The target is an (S)-ureidoglycine aminohydrolase cupin domain-containing protein from Betaproteobacteria.

Target sequence: MGIRIIKQSEDLQGLEAQGPVGRPLGEPVAQMCGVDVALAGAGSNDCGIWECTPGRFRRQIDNAEVMHILSGACTFTPEGGEPLQIAAGDTLFFPSHTVGVWEISETLRKVYVVFALR

Starting minibinder sequence: VNYELTPEKVEGLIRRAREALAEAKNPIVRAELEEALRLLDEFARRPSIETERKINRVIHRVYGG

Predicted starting complex, target first:
Amino acid sequence: MGIRIIKQSEDLQGLEAQGPVGRPLGEPVAQMCGVDVALAGAGSNDCGIWECTPGRFRRQIDNAEVMHILSGACTFTPEGGEPLQIAAGDTLFFPSHTVGVWEISETLRKVYVVFALR
Amino acid sequence: VNYELTPEKVEGLIRRAREALAEAKNPIVRAELEEALRLLDEFARRPSIETERKINRVIHRVYGG
């Protein structure tokens, strides 16, 4: 059976450490953890749970991504754009090739789907 | 089958991963970069959707996309 249920995703414990963000901008350096969920038939698309501690960092998001924020708070400032305020309950729809700066103010947890570019 | 990773993109990702590994100090980051290189070599030899997915996942973790 290929159906996967993560009960109470906001409260899930034991996420696997994934290290510091790749392009930190000062301190504290945000730390990532999460779990990826493999789905038969999803091809190169990817999904799972991701969590990130406070910090400011640059990110290039080449693939389109849908994110639902389970907890925490942050801003995302797209390159050349205005800061976007983001909090628990928000759902984000990022187009491919988005570049900008995340500033996590409260440990952020999200459910995500990353779409392969075809 | 059409892969997102063309030979040109694979070569570019290998170059980026080697450059990042030369400067990375965090052991988790270093392990991820080494895994990315292993997967990129595997893909270049024998492309598959599963290997492509694994590559995308590792690169997304390390670089954010």

All structures and binding changes described here are computed predictions rather than measurements.

In round 1, the replacements E52M and R61E, both in helix 3 of the binder, are predicted to impair binding. One trades a carboxylate for a hydrophobic side chain, and the other reverses a positive charge. Neither the starting binder nor the variant can be placed reliably on the target, so no contacts explain the result. The starting sequence remains the working design.

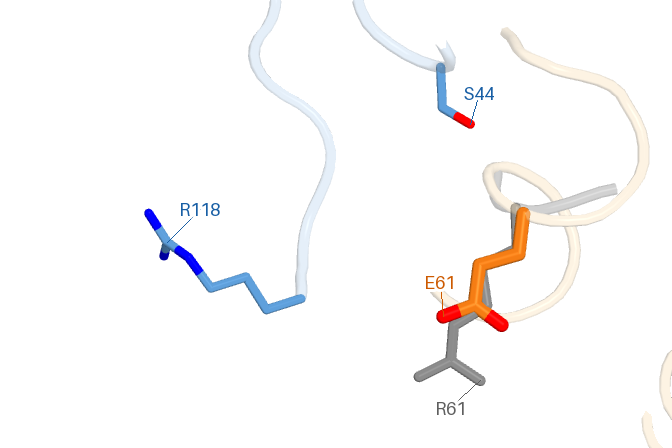
Binder R61E near target S44 and R118, with the earlier binder superposed on the variant's pose; the old side chain is gray, the new one orange and target residues blue. Dashes in these pictures mark polar contacts in a single prediction; some don't hold up in repeat predictions, and the text doesn't count them.

Round 2 pairs I49E with E52D in binder helix 3, a combination expected to hurt binding. A branched hydrophobic residue becomes acidic, and the acid one turn away shortens by a methylene group. The binding mode is uncertain before and after, leaving the cause open, and neither replacement is kept.

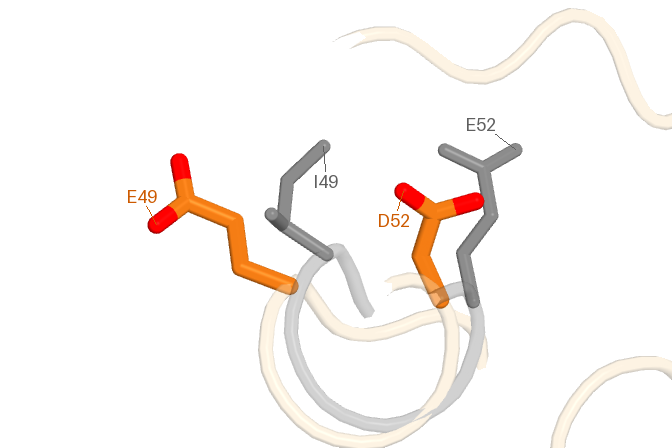
Binder E52D and I49E, with the earlier binder superposed on the variant's pose and no target residue near enough to draw.

R61E in binder helix 3 and G64D in the C-terminal loop make up round 3, and together they are expected to reduce affinity. Both make the end of the binder more negative, but without a dependable model of the complex, the loss cannot be traced to any target residue. The pair is dropped.

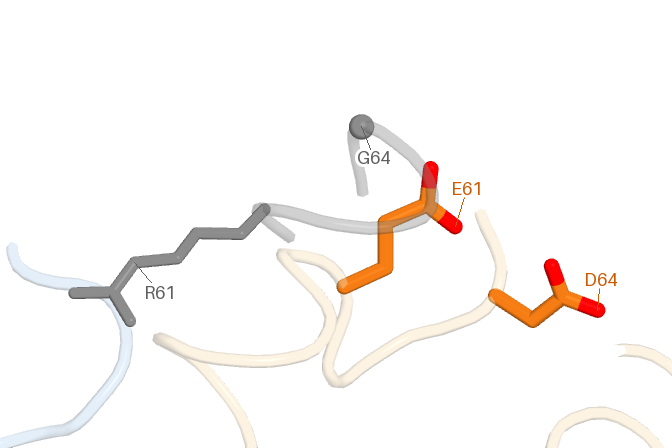
Binder R61E and G64D, with the earlier binder overlaid on the variant's pose and no target residue within drawing range.

Round 4 tests R61H alone, which is predicted to impair binding. A long, cationic side chain in binder helix 3 gives way to a shorter, mostly neutral ring. The placement is still too uncertain to show why this matters, and the working design retains arginine.

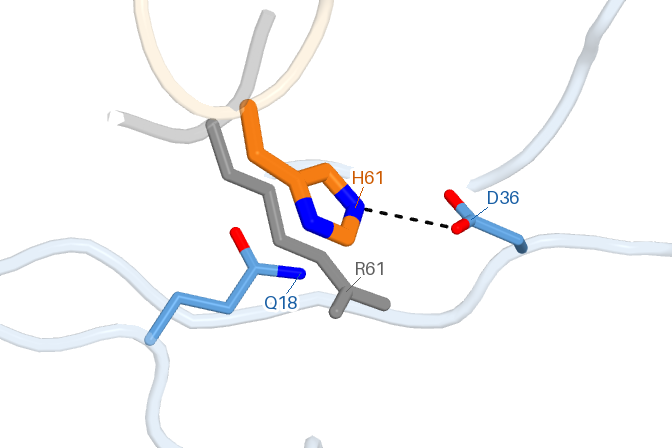
Binder R61H beside target Q18 and D36.

In round 5, Y3L and G65Q, in the loops at opposite ends of the binder chain, are expected to hurt binding. The first removes an aromatic ring, and the second adds a polar side chain to the terminal residue. No reliable contacts are available to separate their effects, and both are set aside.

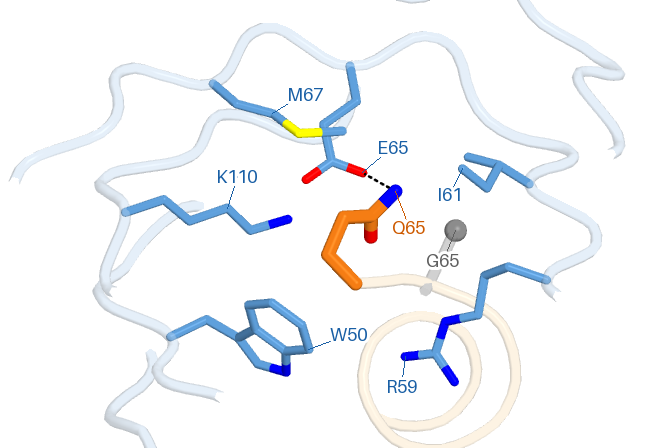
Binder G65Q among target W50, R59, I61, E65, M67 and K110, with the earlier binder superposed on the variant's pose.

Round 6 introduces R57K in binder helix 3, and the expected effect is reduced affinity. Lysine preserves the positive charge but lacks the flat guanidinium group that lets arginine donate several hydrogen bonds in one plane. Whether that is the cause is unclear, as the complex remains poorly defined. R57 stays.

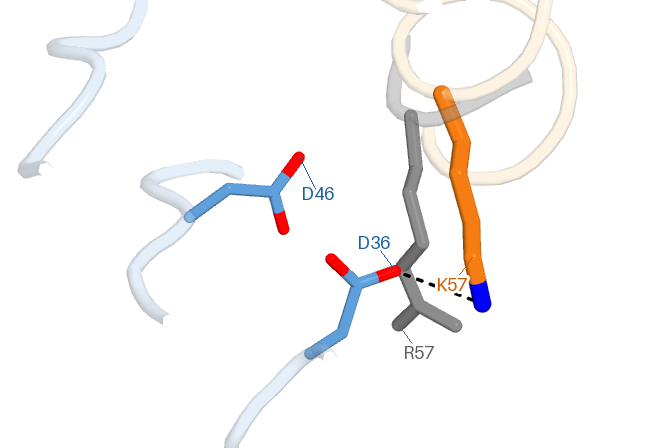
Binder R57K beside target D36 and D46.

In round 7, Y63D at the end of binder helix 3 is predicted to improve binding. With tyrosine the binder has no well-defined position on the target, whereas with aspartate it settles into one. Binder D63 forms a salt bridge with target R23, and its backbone hydrogen-bonds to the backbone of target Q60. A short acid facing a cationic loop residue plausibly helps fix this end of the helix. Y63D enters the working design.

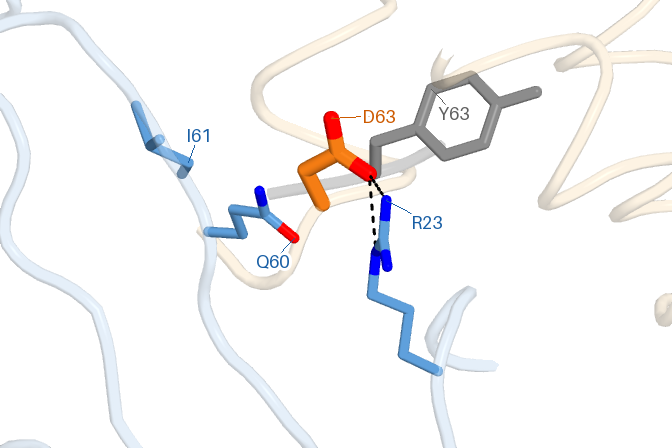
Binder Y63D with target R23, Q60 and I61.

Round 8 makes the replacement G64W in the binder's C-terminal loop, which is expected to reduce affinity sharply. In the working design, the backbone of G64 hydrogen-bonds to target W102, but the tryptophan variant can no longer be placed with confidence. A bulky indole probably interferes with the close approach this bond requires. Glycine is retained.

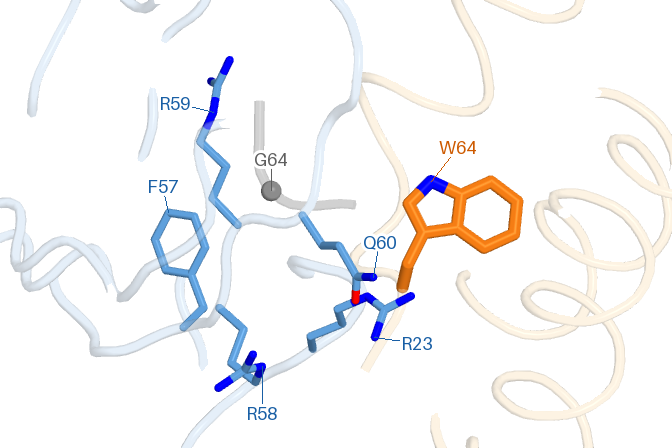
Binder G64W near target R23, F57, R58, R59 and Q60, with the variant superposed on the earlier design's pose.

The binder loop replacements N26L and G65L, tested in round 9, are predicted to impair binding. Beforehand, binder N26 only grazes target P20, while the backbone of binder G65 hydrogen-bonds to target K110. With the two leucines, the binding mode becomes uncertain. Crowding at the terminus is one possible cause, although N26L may also contribute. The working design is unchanged.

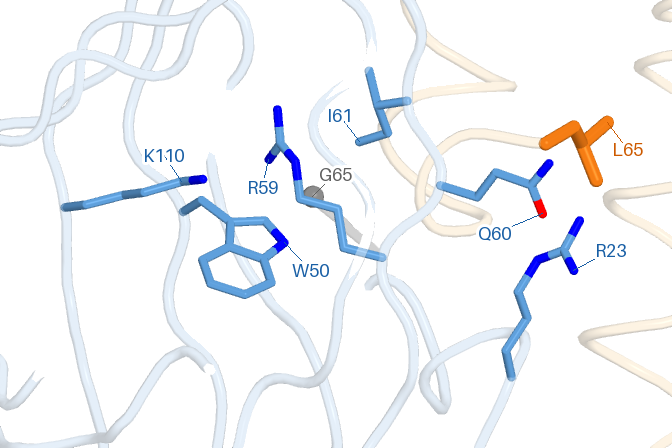
Binder G65L near target R23, W50, R59, Q60, I61 and K110, with the variant overlaid on the earlier design's pose.

In round 10, A20H in binder helix 1 is expected to enhance affinity greatly. Alanine scarcely reaches target R23. Histidine lies against target G22 and R23, hydrogen-bonding both to the G22 backbone and to R23. The ring appears to have the reach and the polar atoms to complement this loop, where glycine leaves the main chain accessible. A20H joins Y63D in the working design.

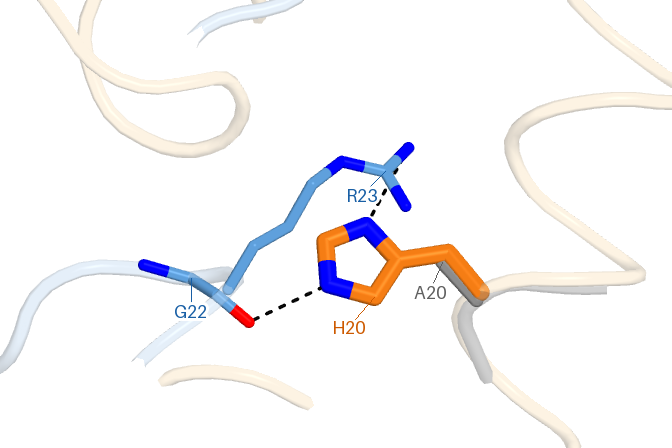
Binder A20H with target G22 and R23.

Round 11 combines H20Q in binder helix 1 with N56K in helix 3 and is expected to hurt binding. Glutamine keeps the hydrogen bonds to target G22 and R23 and still rests on R23, but it loses the packing against G22. Lysine preserves asparagine's bond to the backbone of target S44, packs against that serine, and adds hydrogen bonds to target S44 and N63. Elsewhere, binder H60 meets target I61, and binder R16 comes close to the like-charged target R23. That repulsion and the loss of the ring may outweigh the added bonds, though neither replacement is tested alone. Both are discarded.

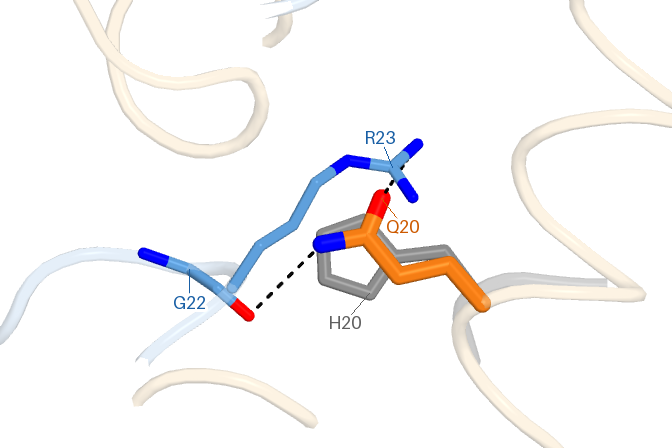
Binder H20Q with target G22 and R23.

For round 12, binder helix 3 receives R53A and R57E, which are predicted to impair binding severely. In the working design, R53 rests against target S44, while R57 packs against target D36 and forms salt bridges with target D36 and D46. The variant has no trustworthy placement. Turning a carboxylate toward two aspartates is a likely cause, but the truncation of binder R53 may share responsibility. Both arginines are kept.

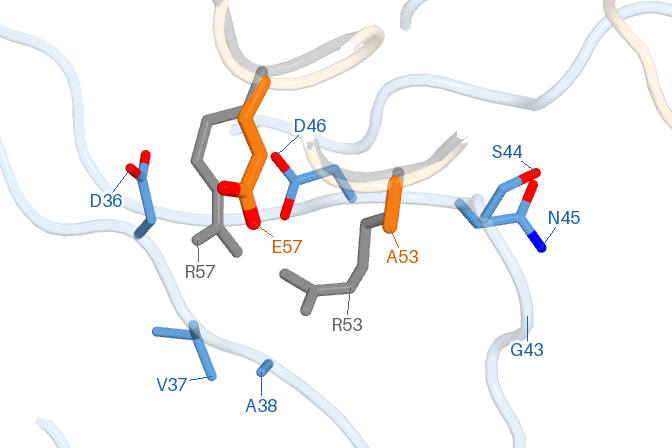
Binder R57E and R53A near target D36, G43, S44 and D46, with the variant superposed on the earlier design's pose.

Round 13 places G64T in the binder's C-terminal loop, a change expected to reduce affinity. Glycine's backbone hydrogen bond to target W102 disappears, and threonine instead contacts target V21, M32 and F57 and bonds to the backbone of target R58. Binder E23 gains a salt bridge with target R23, and binder D63 gains packing against target Q60 and I61. However, binder H60 loses its contact with target Y112, as does binder R61 with target Q18. Taken with G64W, this suggests that a side chain here disturbs the seating of the helix end, even when it finds new partners. G64 stays.

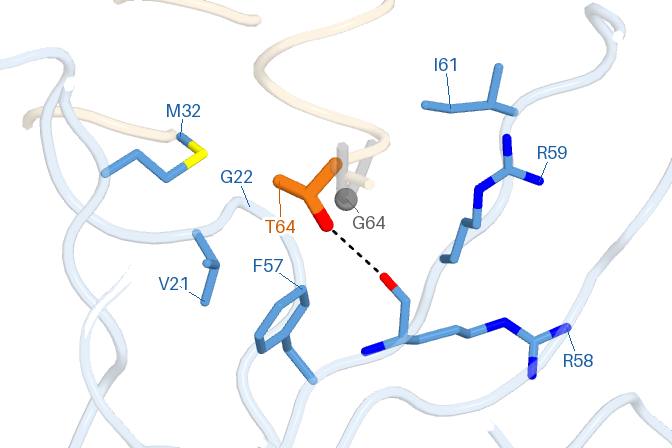
Binder G64T among target V21, G22, M32, F57, R58, R59 and I61.

V29I in binder helix 2, the only replacement in round 14, is predicted to impair binding. Valine sits against target G22, and the larger isoleucine touches target P20 as well. These contacts offer no clear explanation for the loss. The working design keeps valine.

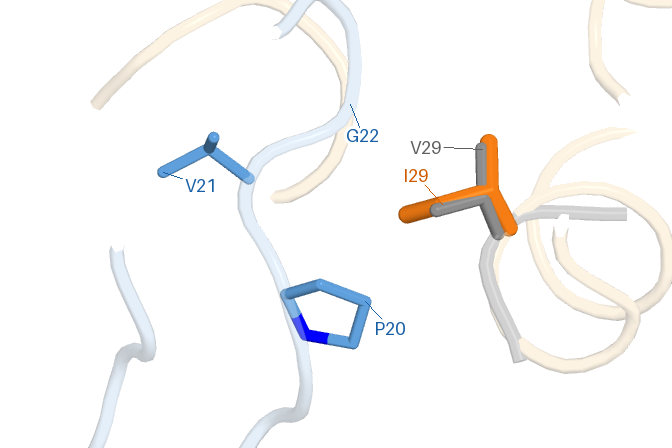
Binder V29I beside target P20, V21 and G22.

In round 15, E4A in the binder's N-terminal loop and N56F in helix 3 are together expected to help binding. Alanine keeps glutamate's contact with target A116 but gives up its hydrogen bonds to target N63 and the L117 backbone, along with its packing against L117. At binder position 56, a hydrogen bond to the target S44 backbone is exchanged for a phenyl ring lying against target S44, N63 and A116. The backbone of binder G65 also gains a hydrogen bond to target R59. The ring may cover enough surface to repay the lost polar contacts, perhaps with alanine making room for it, but the benefit cannot be assigned to either alone. Both are carried forward.

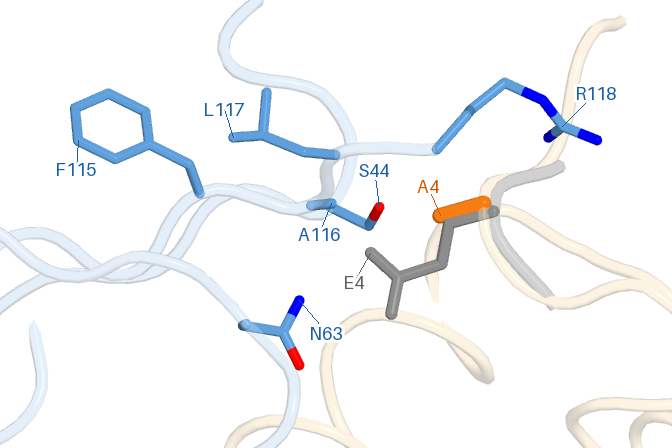
Binder E4A with target S44, N63, F115, A116, L117 and R118.

Round 16 tests R61M in binder helix 3, and the prediction is greatly impaired binding. Arginine lies against target Q18, whereas methionine contacts target P20 and G22 in a complex where the binder sits differently. Methionine is also long and flexible, so the charged, polar tip of arginine may be what supports the earlier arrangement. The replacement is not adopted.

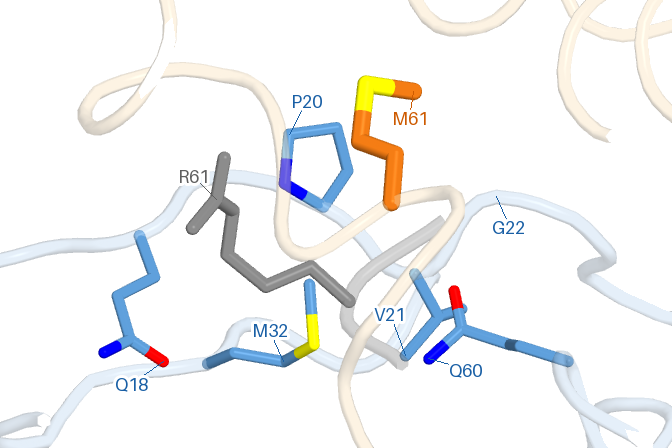
Binder R61M with target Q18, P20, V21, G22, M32 and Q60.

In round 17, I28N in binder helix 2 and R61N in helix 3 are expected to reduce affinity substantially. Binder residue 28 still touches target P20, although an amide is a less natural partner for proline's nonpolar ring. Binder residue 61 switches from target Q18 to M32. Binder R16 gains a hydrogen bond to the target Q60 backbone, but packing is lost between binder I49 and target S44, and between binder H60 and target W50 and Y112. Helix 3 thus seems to loosen along its length. A role for R61N would fit the other results at that position, though I28N may contribute, and neither is kept.

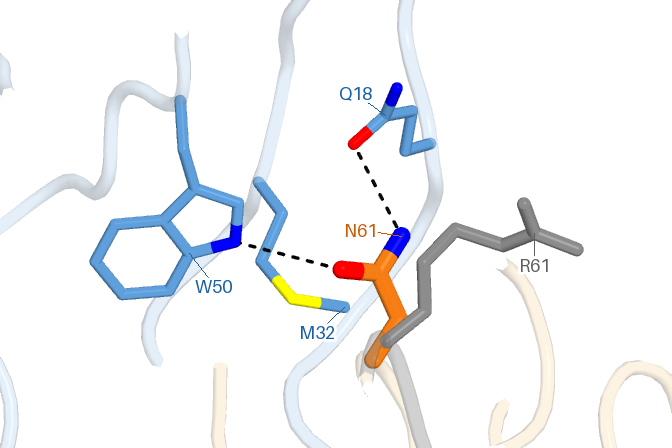
Binder R61N with target Q18, M32 and W50.

Round 18 brings together K9Q in binder helix 1 and H60F in helix 3, which are expected to hurt binding badly. Binder K9 only brushes target L117 and R118, whereas binder H60 nestles against target W50, Y112 and V114 and hydrogen-bonds to target E65. The variant lacks a reliable binding mode. Phenylalanine is aromatic but cannot supply that hydrogen bond, so it might leave the target carboxylate covered and without a partner. An effect of K9Q cannot be excluded, and the working design takes neither replacement.

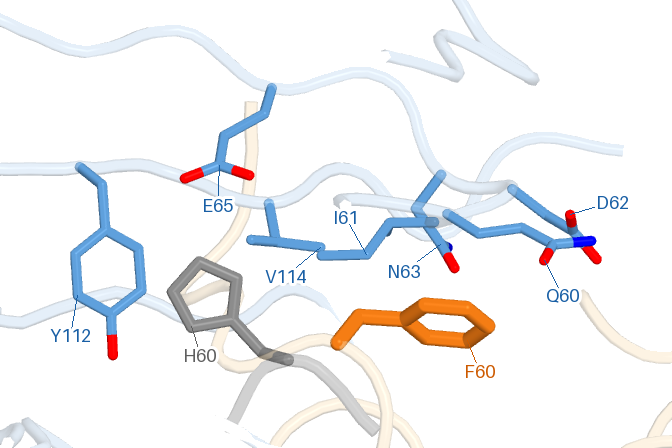
Binder H60F near target Q60, I61, D62, N63, E65, Y112 and V114, with the variant superposed on the earlier design's pose.

The best design in the series is the working design from round 15, carrying E4A, A20H, N56F and Y63D. It is predicted to bind far better than the starting sequence, and its interface is modelled with confidence.

Final sequence: VNYALTPEKVEGLIRRAREHLAEAKNPIVRAELEEALRLLDEFARRPSIETERKIFRVIHRVDGG

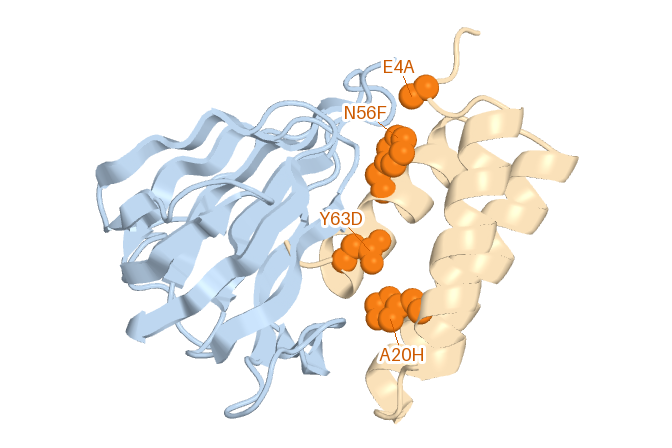
The whole final complex, with the target in pale blue, the binder in pale orange and the side chains that differ from the start as orange spheres.

The predictions favor a binder whose helix 3 carries most of the interface, with helices 1 and 2 engaging the target segment from P20 to R23. Target R23 is best served by acidic and polar partners: binder D63 and E23 form salt bridges with it, while the ring of binder H20 packs against and hydrogen-bonds to both it and target G22. Nearby, binder N26 and I28 cover target P20, and valine is preferred over isoleucine at binder position 29. Binder R16 adds a salt bridge to target D62.

Along helix 3, the favored residues are arginine at 57, facing target D36 and D46; histidine at 60, combining packing against target W50, Y112 and V114 with a hydrogen bond to target E65; and arginine at 61, against target Q18. Binder I49, E52 and R53 gather around target S44. Phenylalanine at binder position 56 and a small alanine at position 4, both touching target A116, are supported as a pair. The binder is best ended with glycines at 64 and 65, whose backbones bond to target W102, R59 and K110.

The predictions argue against adding side chains to these glycines and against replacing binder R61. On the weaker evidence of paired replacements, they also disfavor an acid at binder position 57, a purely nonpolar ring at 60 and glutamine in place of histidine at 20. Extra contacts alone do not ensure better predicted binding, particularly when they come at the expense of those made by binder H20, H60, R61 or G64.